The target is a NIPSNAP domain-containing protein from Burkholderiaceae.

Target sequence: MIIELRTYKLKVGALEQYVRLYREHGYALQSRALGEPLGWYTVDGGILSTVISLWRYDSHEDRAQKRANLAANQDWQAYLREVSPLFEAMNNQFLVPIQLGAEART

Starting antibody Fv, numbered sequentially along each chain: VH: QVQLVQSGAEVKKPGASVKVSCKASGYNITKHGINWMRQAPGQGLEWMGWIFRFSEETTYADKFQGRVTFTLDTSISTAYMELSRLRSDDTAVYYCARDSFIKEGRSFVIAIWGQGTLVTVSS VL: DVVMTQSPLSLPVTLGQPASISCRSSQSLVNSNGYNALHWYLQKPGQSPQLLIYLASNRASGVPDRFSGSGSGTDFTLKISRVEAEDVGVYYCMQNLQFPATFGQGTKLEIK

Backbone model:
């Protein structure tokens, strides 16, 4: 199991427009292809105008297949073209869970 | 003016690879997708796939999956298509083309084409 | 894959006469916003394809108004009201609603 943390830095003033476009055109498509995200957040202190999302996959291969299926969806590609002008930067990190107790395993 | 200029014709043997370049001018290559098509002699057009810099995602037609790679070098405004394990039936003119997103229709339109690159695969 | 079928495949036409080319898709080309992701191209001898019509009915920049597109869903038509010598070439319909994008077989227009 791997976790992907995605960080999107948006242009100043673009956060609400990004969230609206994601809600209207992106979320259902992405969730259907990748599964429900573990969470979506904005940064309330530090690097402002930033969105963070967390995604769970069984493996890097599972992620690659699911993201390839998403990329083949034309409505997803249209969504990407609508939001791309709002982005300043994007990055991701891959995380491996640390098991801290047998009964807490997720 | 917006223009796509492709690398010159190539002759290859079966089993080799070819890398076709597509230099863009007159626009920001990161704002539009690049589509790749091919046309065998006397035949119709075939879409091979596309690349869009924003997500660094590529999409390949299943027929080419595992043999083709699209890349971009934004520092020199150039797209590349590499096709490996060439066969004689890969002989074709290869085209790059820029798409544009039409907001009203939420659709992509491919309007700007390179001049084409003839790749001949023969023993 | 969406199959695009053109008719006719060969189209000899007398100069000044109208021409009509049919394109059918194996499934609807209407996107989630109600637009038809169907486009028409002309490839003149020795040239790269050029866009004529996009989204079924919109003429591309610089395309003469003797070219028109119509249709919706699965059945589309390109019409040339009066064929001129410069219209010679192969006409393709193309869909890009579903990956992979696919072209029709082409219609070769020739002057009689």
């Amino acid at each position: 199991m791997i976790i992907e943390l995605r960080t999107y830095k948006l242009k100043v003033g673009a956060l609400e427009q990004y969230v609206r476009l994601y809600r209207e055109h992106g979320y259902a498509l992405q969730s259907r292809a990748l599964g429900e995200p573990l969470g979506w957040y904005t940064v309330d202190g530090g690097i402002l105008s930033t969105v963070i999302s967390l995604w769970r996959y069984d493996s890097h291969e599972d992620r690659a297949q699911k993201r390839a299926n998403l990329a083949a969806n034309q409505d997803w590609q249209a969504y990407l073209r609508e939001v791309s002008p709002l982005f300043e930067a994007m990055n991701n990190q891959f995380l491996v869970p640390i098991q801290l107790g047998a009964e807490a395993r997720t | 003016q917006v223009q796509l200029v492709q690398s010159g014709a190539e002759v290859k043997k079966p089993g080799a690879s070819v890398k076709v370049s597509c230099k863009a001018s007159g626009y920001n290559i990161t704002k539009h997708g690049i589509n790749w098509m091919r046309q065998a002699p006397g035949q119709g057009l075939e879409w091979m796939g596309w690349i869009f810099r924003f997500s660094e995602e590529t999409t390949y037609a299943d027929k080419f999956q595992g043999r083709v790679t699209f890349t971009l070098d934004t520092s020199i405004s150039t797209a590349y298509m590499e096709l490996s394990r060439l066969r004689s039936d890969d002989t074709a003119v290869y085209y790059c083309a820029r798409d544009s997103f039409i907001k009203e229709g939420r659709s992509f339109v491919i309007a700007i084409w390179g001049q084409g690159t003839l790749v001949t695969v023969s023993s | 894959d969406v199959v695009m079928t053109q008719s006719p495949l060969s189209l000899p036409v007398t100069l000044g006469q109208p021409a009509s080319i049919s394109c059918r898709s194996s499934q609807s080309l209407v996107n989630s916003n109600g637009y038809n992701a169907l486009h028409w191209y002309l490839q003149k001898p020795g040239q790269s394809p050029q866009l004529l019509i996009y989204l079924a009915s919109n003429r591309a920049s610089g395309v003469p108004d003797r070219f028109s597109g119509s249709g919706s869903g699965t059945d589309f038509t390109l019409k040339i009201s009066r064929v001129e010598a410069e219209d010679v070439g192969v006409y393709y319909c193309m869909q890009n609603l579903q990956f992979p994008a696919t072209f029709g077989q082409g219609t070769k227009l020739e002057i009689k």

Every structure and outcome here comes from computation, not from measurement in an assay.

## Trial 1: heavy-chain F108D

Q: In the starting design, our first reference, heavy-chain Phe108 rests against target Gln77, Ala78 and Arg81. Is the F108D variant predicted to enhance binding?

A: No, it is predicted to reduce binding, so the reference stands. The variant cannot be placed reliably on the target. A short, charged aspartate probably cannot cover this stretch of helix as the ring does.

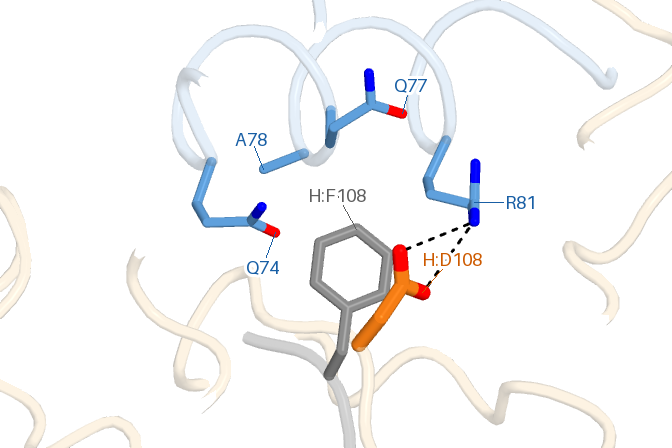
Heavy-chain F108D, with the old side chain in gray, the new one in orange, and target Gln74, Gln77, Ala78 and Arg81 in blue. Here and below, any dashes link polar atoms that lie close in one sampled model; a bond that most other predictions lack is treated as absent in the text.

## Trial 2: heavy-chain F101M

Q: Heavy-chain Phe101, in CDR-H3, lies against target Ala78, Arg81 and Glu82. Is F101M expected to be affinity-enhancing or affinity-reducing?

A: It is expected to be neither, and phenylalanine stays. Methionine touches the same residues, suggesting that a flexible hydrophobic side chain can stand in for the ring.

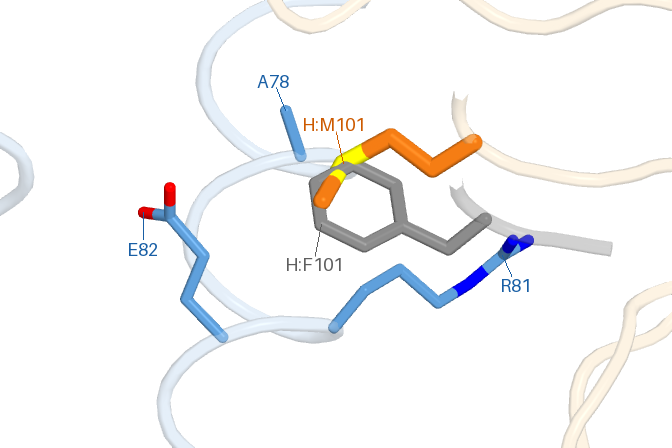
Heavy-chain F101M beside target Ala78, Arg81 and Glu82.

## Trial 3: heavy-chain F108R

Q: Return to heavy-chain Phe108, the CDR-H3 ring on target Gln77, Ala78 and Arg81. Hypothetically, would F108R make binding worse or better?

A: Far worse, by prediction, and the reference is unchanged. No dependable binding arrangement emerges. Arginine likely sacrifices aromatic packing while bringing positive charge close to target Arg81.

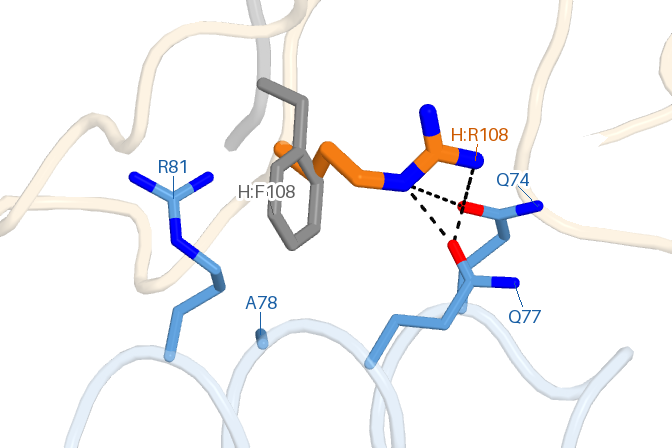
Heavy-chain F108R with target Gln74, Gln77, Ala78 and Arg81.

## Trial 4: heavy-chain R106I

Q: Heavy-chain Arg106, in CDR-H3, touches target His25 and Ala78 and forms a salt bridge with Glu82. Does R106I enhance predicted binding?

A: No, it greatly reduces predicted binding, so arginine stays. The variant's placement is uncertain. Isoleucine is shorter and uncharged, making loss of the salt bridge a plausible cause.

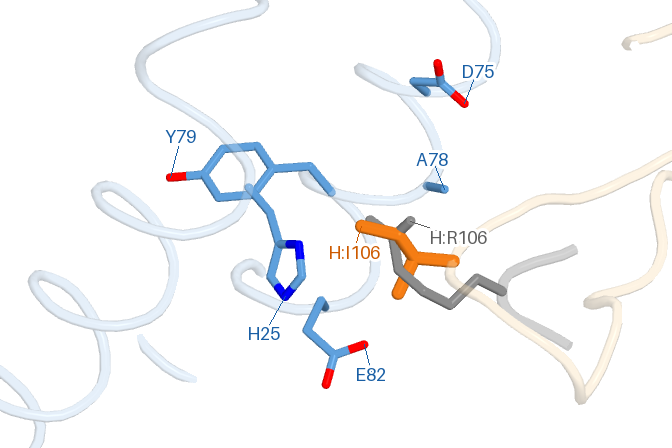
Heavy-chain R106I near target His25, Ala78 and Glu82.

## Trial 5: heavy-chain R106G

Q: R106G removes that same heavy-chain side chain from target His25, Ala78 and Glu82. Should we expect it to enhance or reduce affinity?

A: Expect a large reduction; we keep the reference. Again there is no trustworthy picture of the complex. Like isoleucine, glycine lacks the reach and charge that pairing with target Glu82 seems to require.

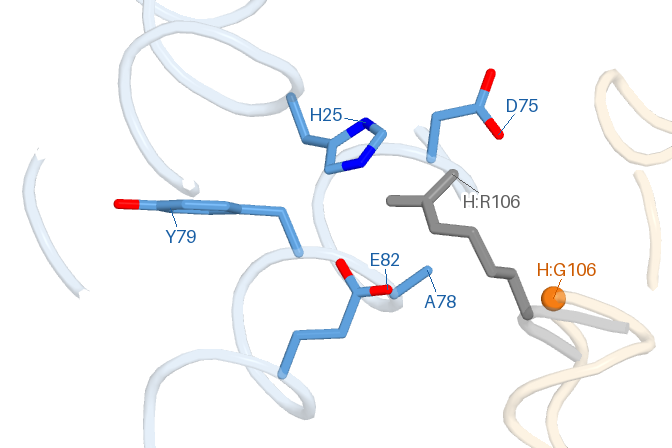
Heavy-chain R106G laid onto the reference pose, with target His25, Ala78 and Glu82.

## Trial 6: heavy-chain D99Y

Q: Heavy-chain Asp99, in CDR-H3, makes a salt bridge with target Arg81. Would D99Y make modelled binding worse or better?

A: Far worse, and aspartate is retained. The prediction settles on no clear orientation. Tyrosine removes the negative charge, which is probably the main cost, and its bulk may add crowding.

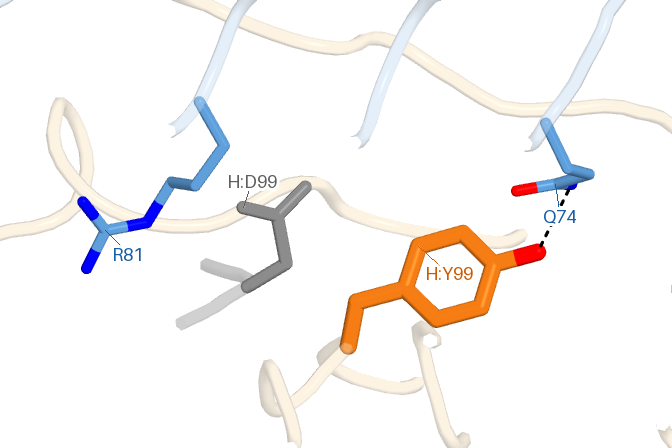
Heavy-chain D99Y with target Gln74 and Arg81.

## Trial 7: heavy-chain F108Y

Q: F108Y adds a hydroxyl to the heavy-chain ring that covers target Gln77, Ala78 and Arg81. Does this replacement enhance computed binding?

A: Yes, computed binding improves greatly, and this variant becomes the reference. Tyrosine keeps those contacts, and also touches and hydrogen-bonds to target Gln74. It likely succeeds by preserving the ring while offering a polar partner to the glutamine's amide.

Other contacts shift too. Heavy-chain Lys31 gains a hydrogen bond to the backbone of target Ser84, and heavy-chain Phe52 and Phe54 reach target Leu80 and Val83, respectively. Heavy-chain Arg106 leaves target Ala78, and light-chain Asn96 loses its backbone hydrogen bond to target Gln74.

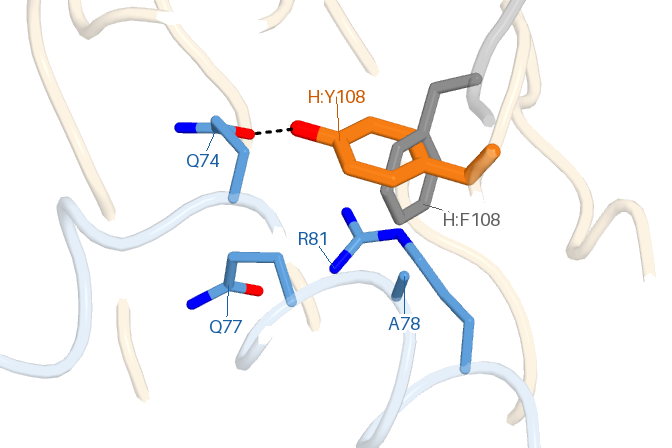
Heavy-chain F108Y beside target Gln74, Gln77, Ala78 and Arg81.

## Trial 8: heavy-chain D99K

Q: In the new reference, heavy-chain Asp99 both leans on target Arg81 and pairs with its charge. Is D99K expected to be affinity-enhancing or affinity-reducing?

A: It is expected to be strongly reducing, and is dropped. The complex is too uncertain for us to read its contacts. Lysine presumably turns an attraction into a repulsion.

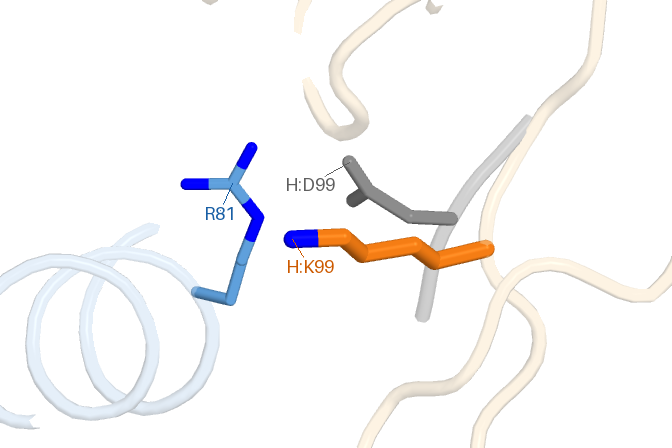
Heavy-chain D99K laid onto the reference pose, with target Arg81.

## Trial 9: heavy-chain F101R

Q: Heavy-chain Phe101 still covers target Ala78, Arg81 and Glu82. Hypothetically, would F101R make this antibody worse or better at binding?

A: Far worse in the prediction, so the reference holds. No convincing bound structure appears. Although arginine could in principle pair with target Glu82, this position seems to need nonpolar packing, and target Arg81 may repel it.

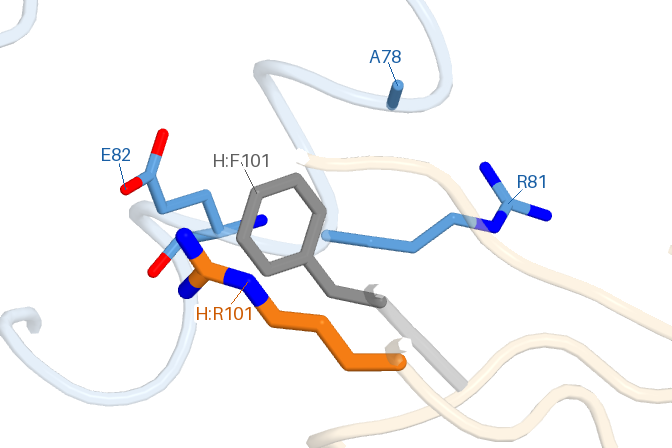
Heavy-chain F101R laid onto the reference pose, with target Ala78, Arg81 and Glu82.

## Trial 10: heavy-chain F101K

Q: Now lysine replaces that heavy-chain ring over target Ala78, Arg81 and Glu82. Does the F101K variant enhance predicted binding?

A: No, predicted binding falls sharply, and phenylalanine remains. This variant also lacks a reliable placement. With methionine tolerated and both basic residues penalized, charge looks more damaging than loss of the ring.

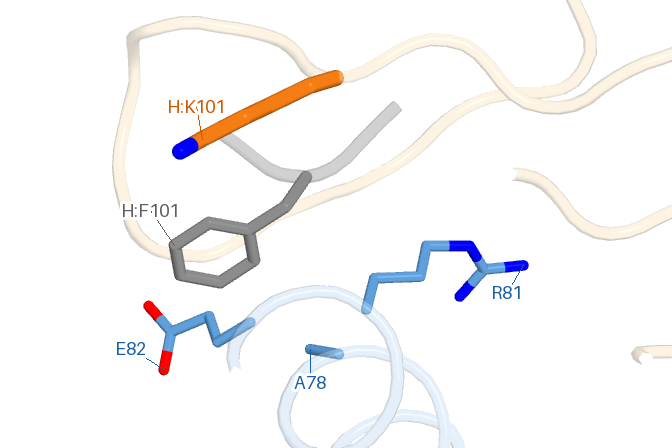
Heavy-chain F101K beside target Ala78, Arg81 and Glu82.

## Trial 11: light-chain N31R

Q: Light-chain Asn31, in CDR-L1, only grazes target Asp75. Is N31R expected to enhance or reduce affinity?

A: It is expected to enhance affinity, and joins heavy-chain F108Y in the reference. The longer, positive arginine forms a salt bridge with target Asp75, which probably explains the gain. Heavy-chain Asp99 loses its packing against target Arg81 but keeps their charge pair.

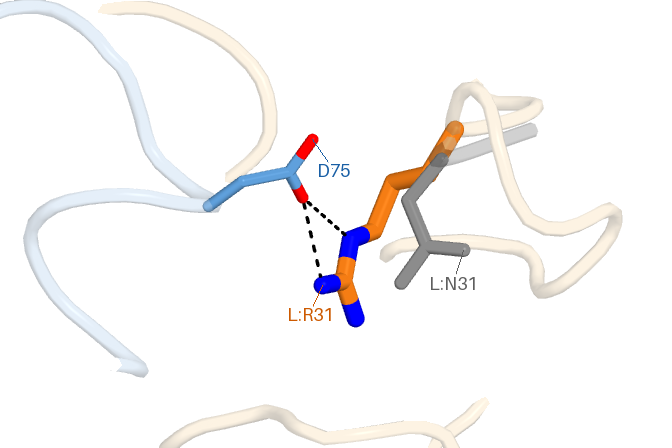
Light-chain N31R with target Asp75.

## Trial 12: light-chain A101F

Q: Light-chain Ala101, in CDR-L3, makes no consistent contact with the target. Would A101F make modelled binding worse or better?

A: Better, and the replacement is carried into the reference. Phenylalanine settles against target Gln74, apparently filling space that alanine's methyl group cannot reach.

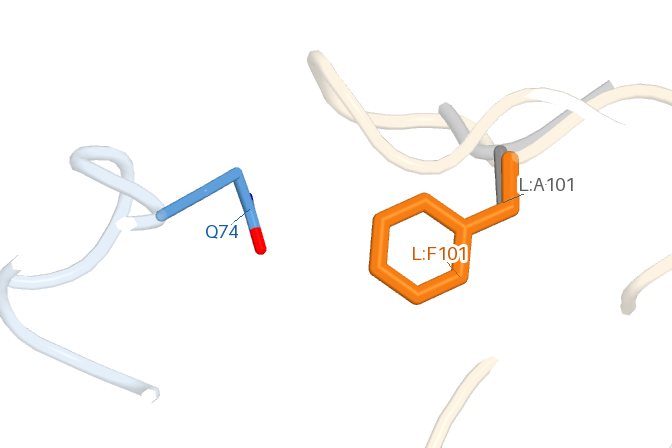
Light-chain A101F with target Gln74.

## Trial 13: heavy-chain D99G

Q: Heavy-chain Asp99 remains paired with target Arg81. Does the D99G variant enhance computed binding?

A: No, it greatly reduces computed binding, and we keep the reference. Glycine makes no lasting target contact, and heavy-chain Lys31 loses its hold on target Ser84. Heavy-chain Glu57, Arg106 and Ser107 gain contacts with target Ala71, Ala78 and Gln74, respectively, without compensating. Tyrosine, lysine and glycine all lack the negative charge, which points to the salt bridge as their common loss.

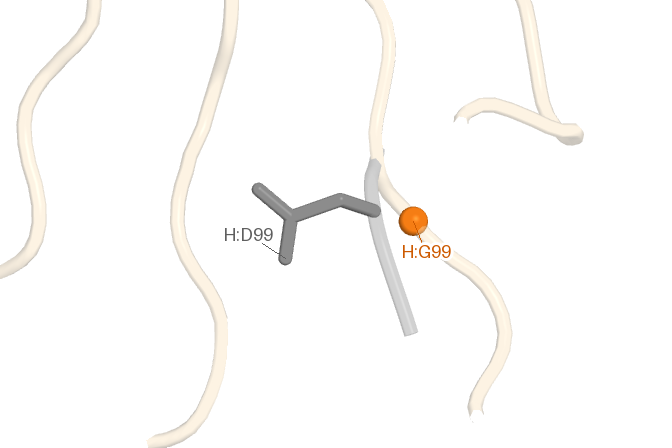
Heavy-chain D99G, with the reference laid onto the new pose and no target residue near enough to draw.

## Trial 14: heavy-chain Y108K

Q: Heavy-chain Tyr108 lies across target Gln74, Gln77, Ala78 and Arg81, hydrogen-bonding to Gln74. Is Y108K expected to be affinity-enhancing or affinity-reducing?

A: It is expected to be strongly reducing, so tyrosine stays. Lysine touches and hydrogen-bonds to target Gln77, and its backbone bonds to target Gln74, but packing against Gln74, Ala78 and Arg81 disappears. Despite some new contacts elsewhere, heavy-chain Lys31 also loses contacts with target Ser84 and Phe87. Polar bonds appear unable to replace the ring's broad surface.

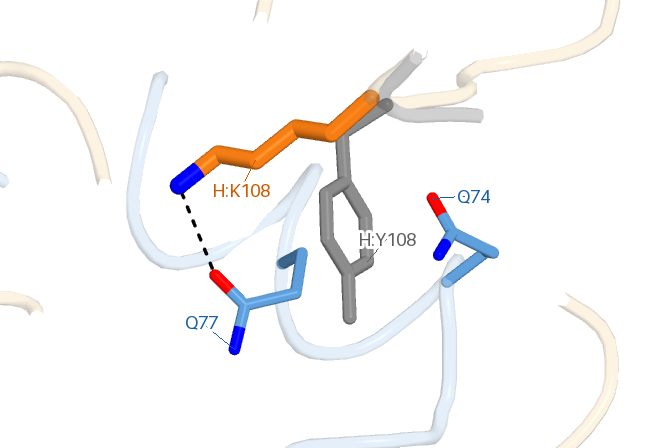
Heavy-chain Y108K, with the reference laid onto the new pose, beside target Gln74 and Gln77.

## Trial 15: light-chain N96G

Q: Light-chain Asn96, in CDR-L3, now only brushes target Gln74. Hypothetically, would N96G make binding worse or better?

A: Far worse, as predicted, and the reference is retained. Glycine is just as marginal a partner for target Gln74, so direct contacts do not explain the result. Light-chain Ser32, Leu97 and Phe99 gain contacts, while heavy-chain Lys31 lets go of target Ser84. Perhaps glycine loosens the loop and changes how the antibody sits.

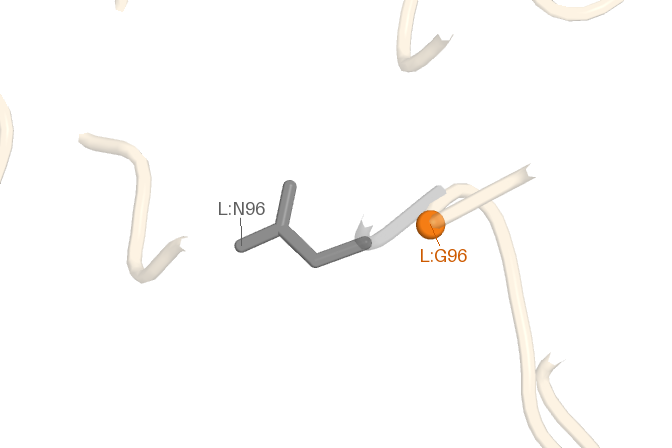
Light-chain N96G, with no target residue close enough to show.

## Trial 16: light-chain L97I

Q: Neighbouring light-chain Leu97 has only a glancing contact with target Gln74. Does L97I enhance predicted binding?

A: No, predicted binding is essentially unaltered, and leucine stays. Isoleucine skims the same residue, so exchanging these similar hydrophobic side chains probably changes little.

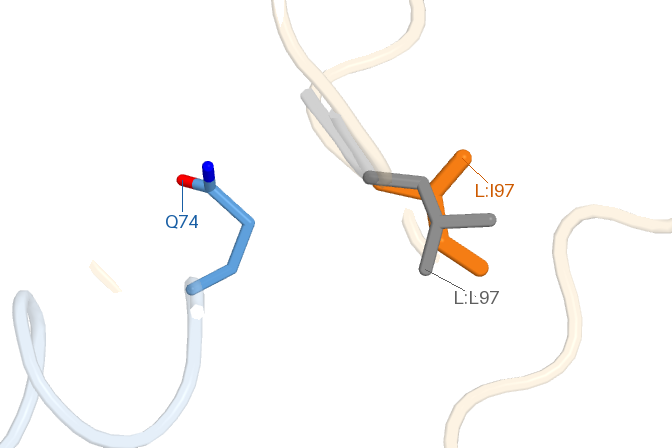
Light-chain L97I with target Gln74.

## What the predictions favor

The best design carries heavy-chain F108Y with light-chain N31R and A101F, and is predicted to bind far better than the start.

Final sequence: VH: QVQLVQSGAEVKKPGASVKVSCKASGYNITKHGINWMRQAPGQGLEWMGWIFRFSEETTYADKFQGRVTFTLDTSISTAYMELSRLRSDDTAVYYCARDSFIKEGRSYVIAIWGQGTLVTVSS VL: DVVMTQSPLSLPVTLGQPASISCRSSQSLVRSNGYNALHWYLQKPGQSPQLLIYLASNRASGVPDRFSGSGSGTDFTLKISRVEAEDVGVYYCMQNLQFPFTFGQGTKLEIK

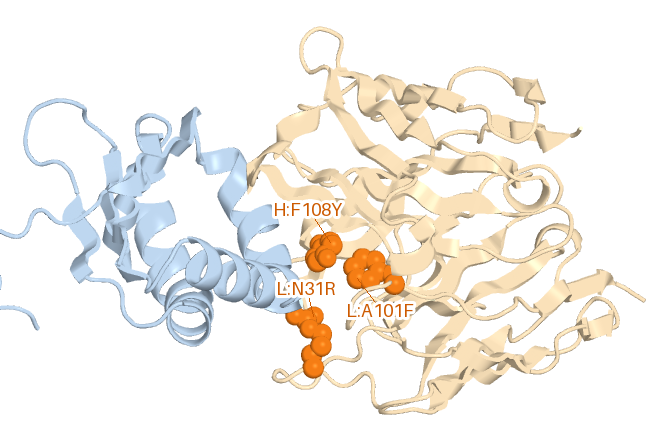
The whole final complex, with the target in pale blue, the antibody in pale orange and the side chains that differ from the start as orange spheres.

The predictions favor broad packing along the target helix from Gln74 to Glu82. That means an aromatic ring at heavy-chain 108, preferably tyrosine; phenylalanine or methionine at heavy-chain 101; and phenylalanine over alanine at light-chain 101. Heavy-chain Lys31, Trp50, Phe52, Phe54 and Glu57 and light-chain Phe99 complete the modelled interface, though no trial tests them.

They also favor matching the target's charges: heavy-chain Asp99 for target Arg81, heavy-chain Arg106 for target Glu82, and light-chain Arg31 for target Asp75. They argue against breaking those pairs, putting charged side chains at heavy-chain 101 or 108, or replacing light-chain Asn96 with glycine, however little it seems to touch.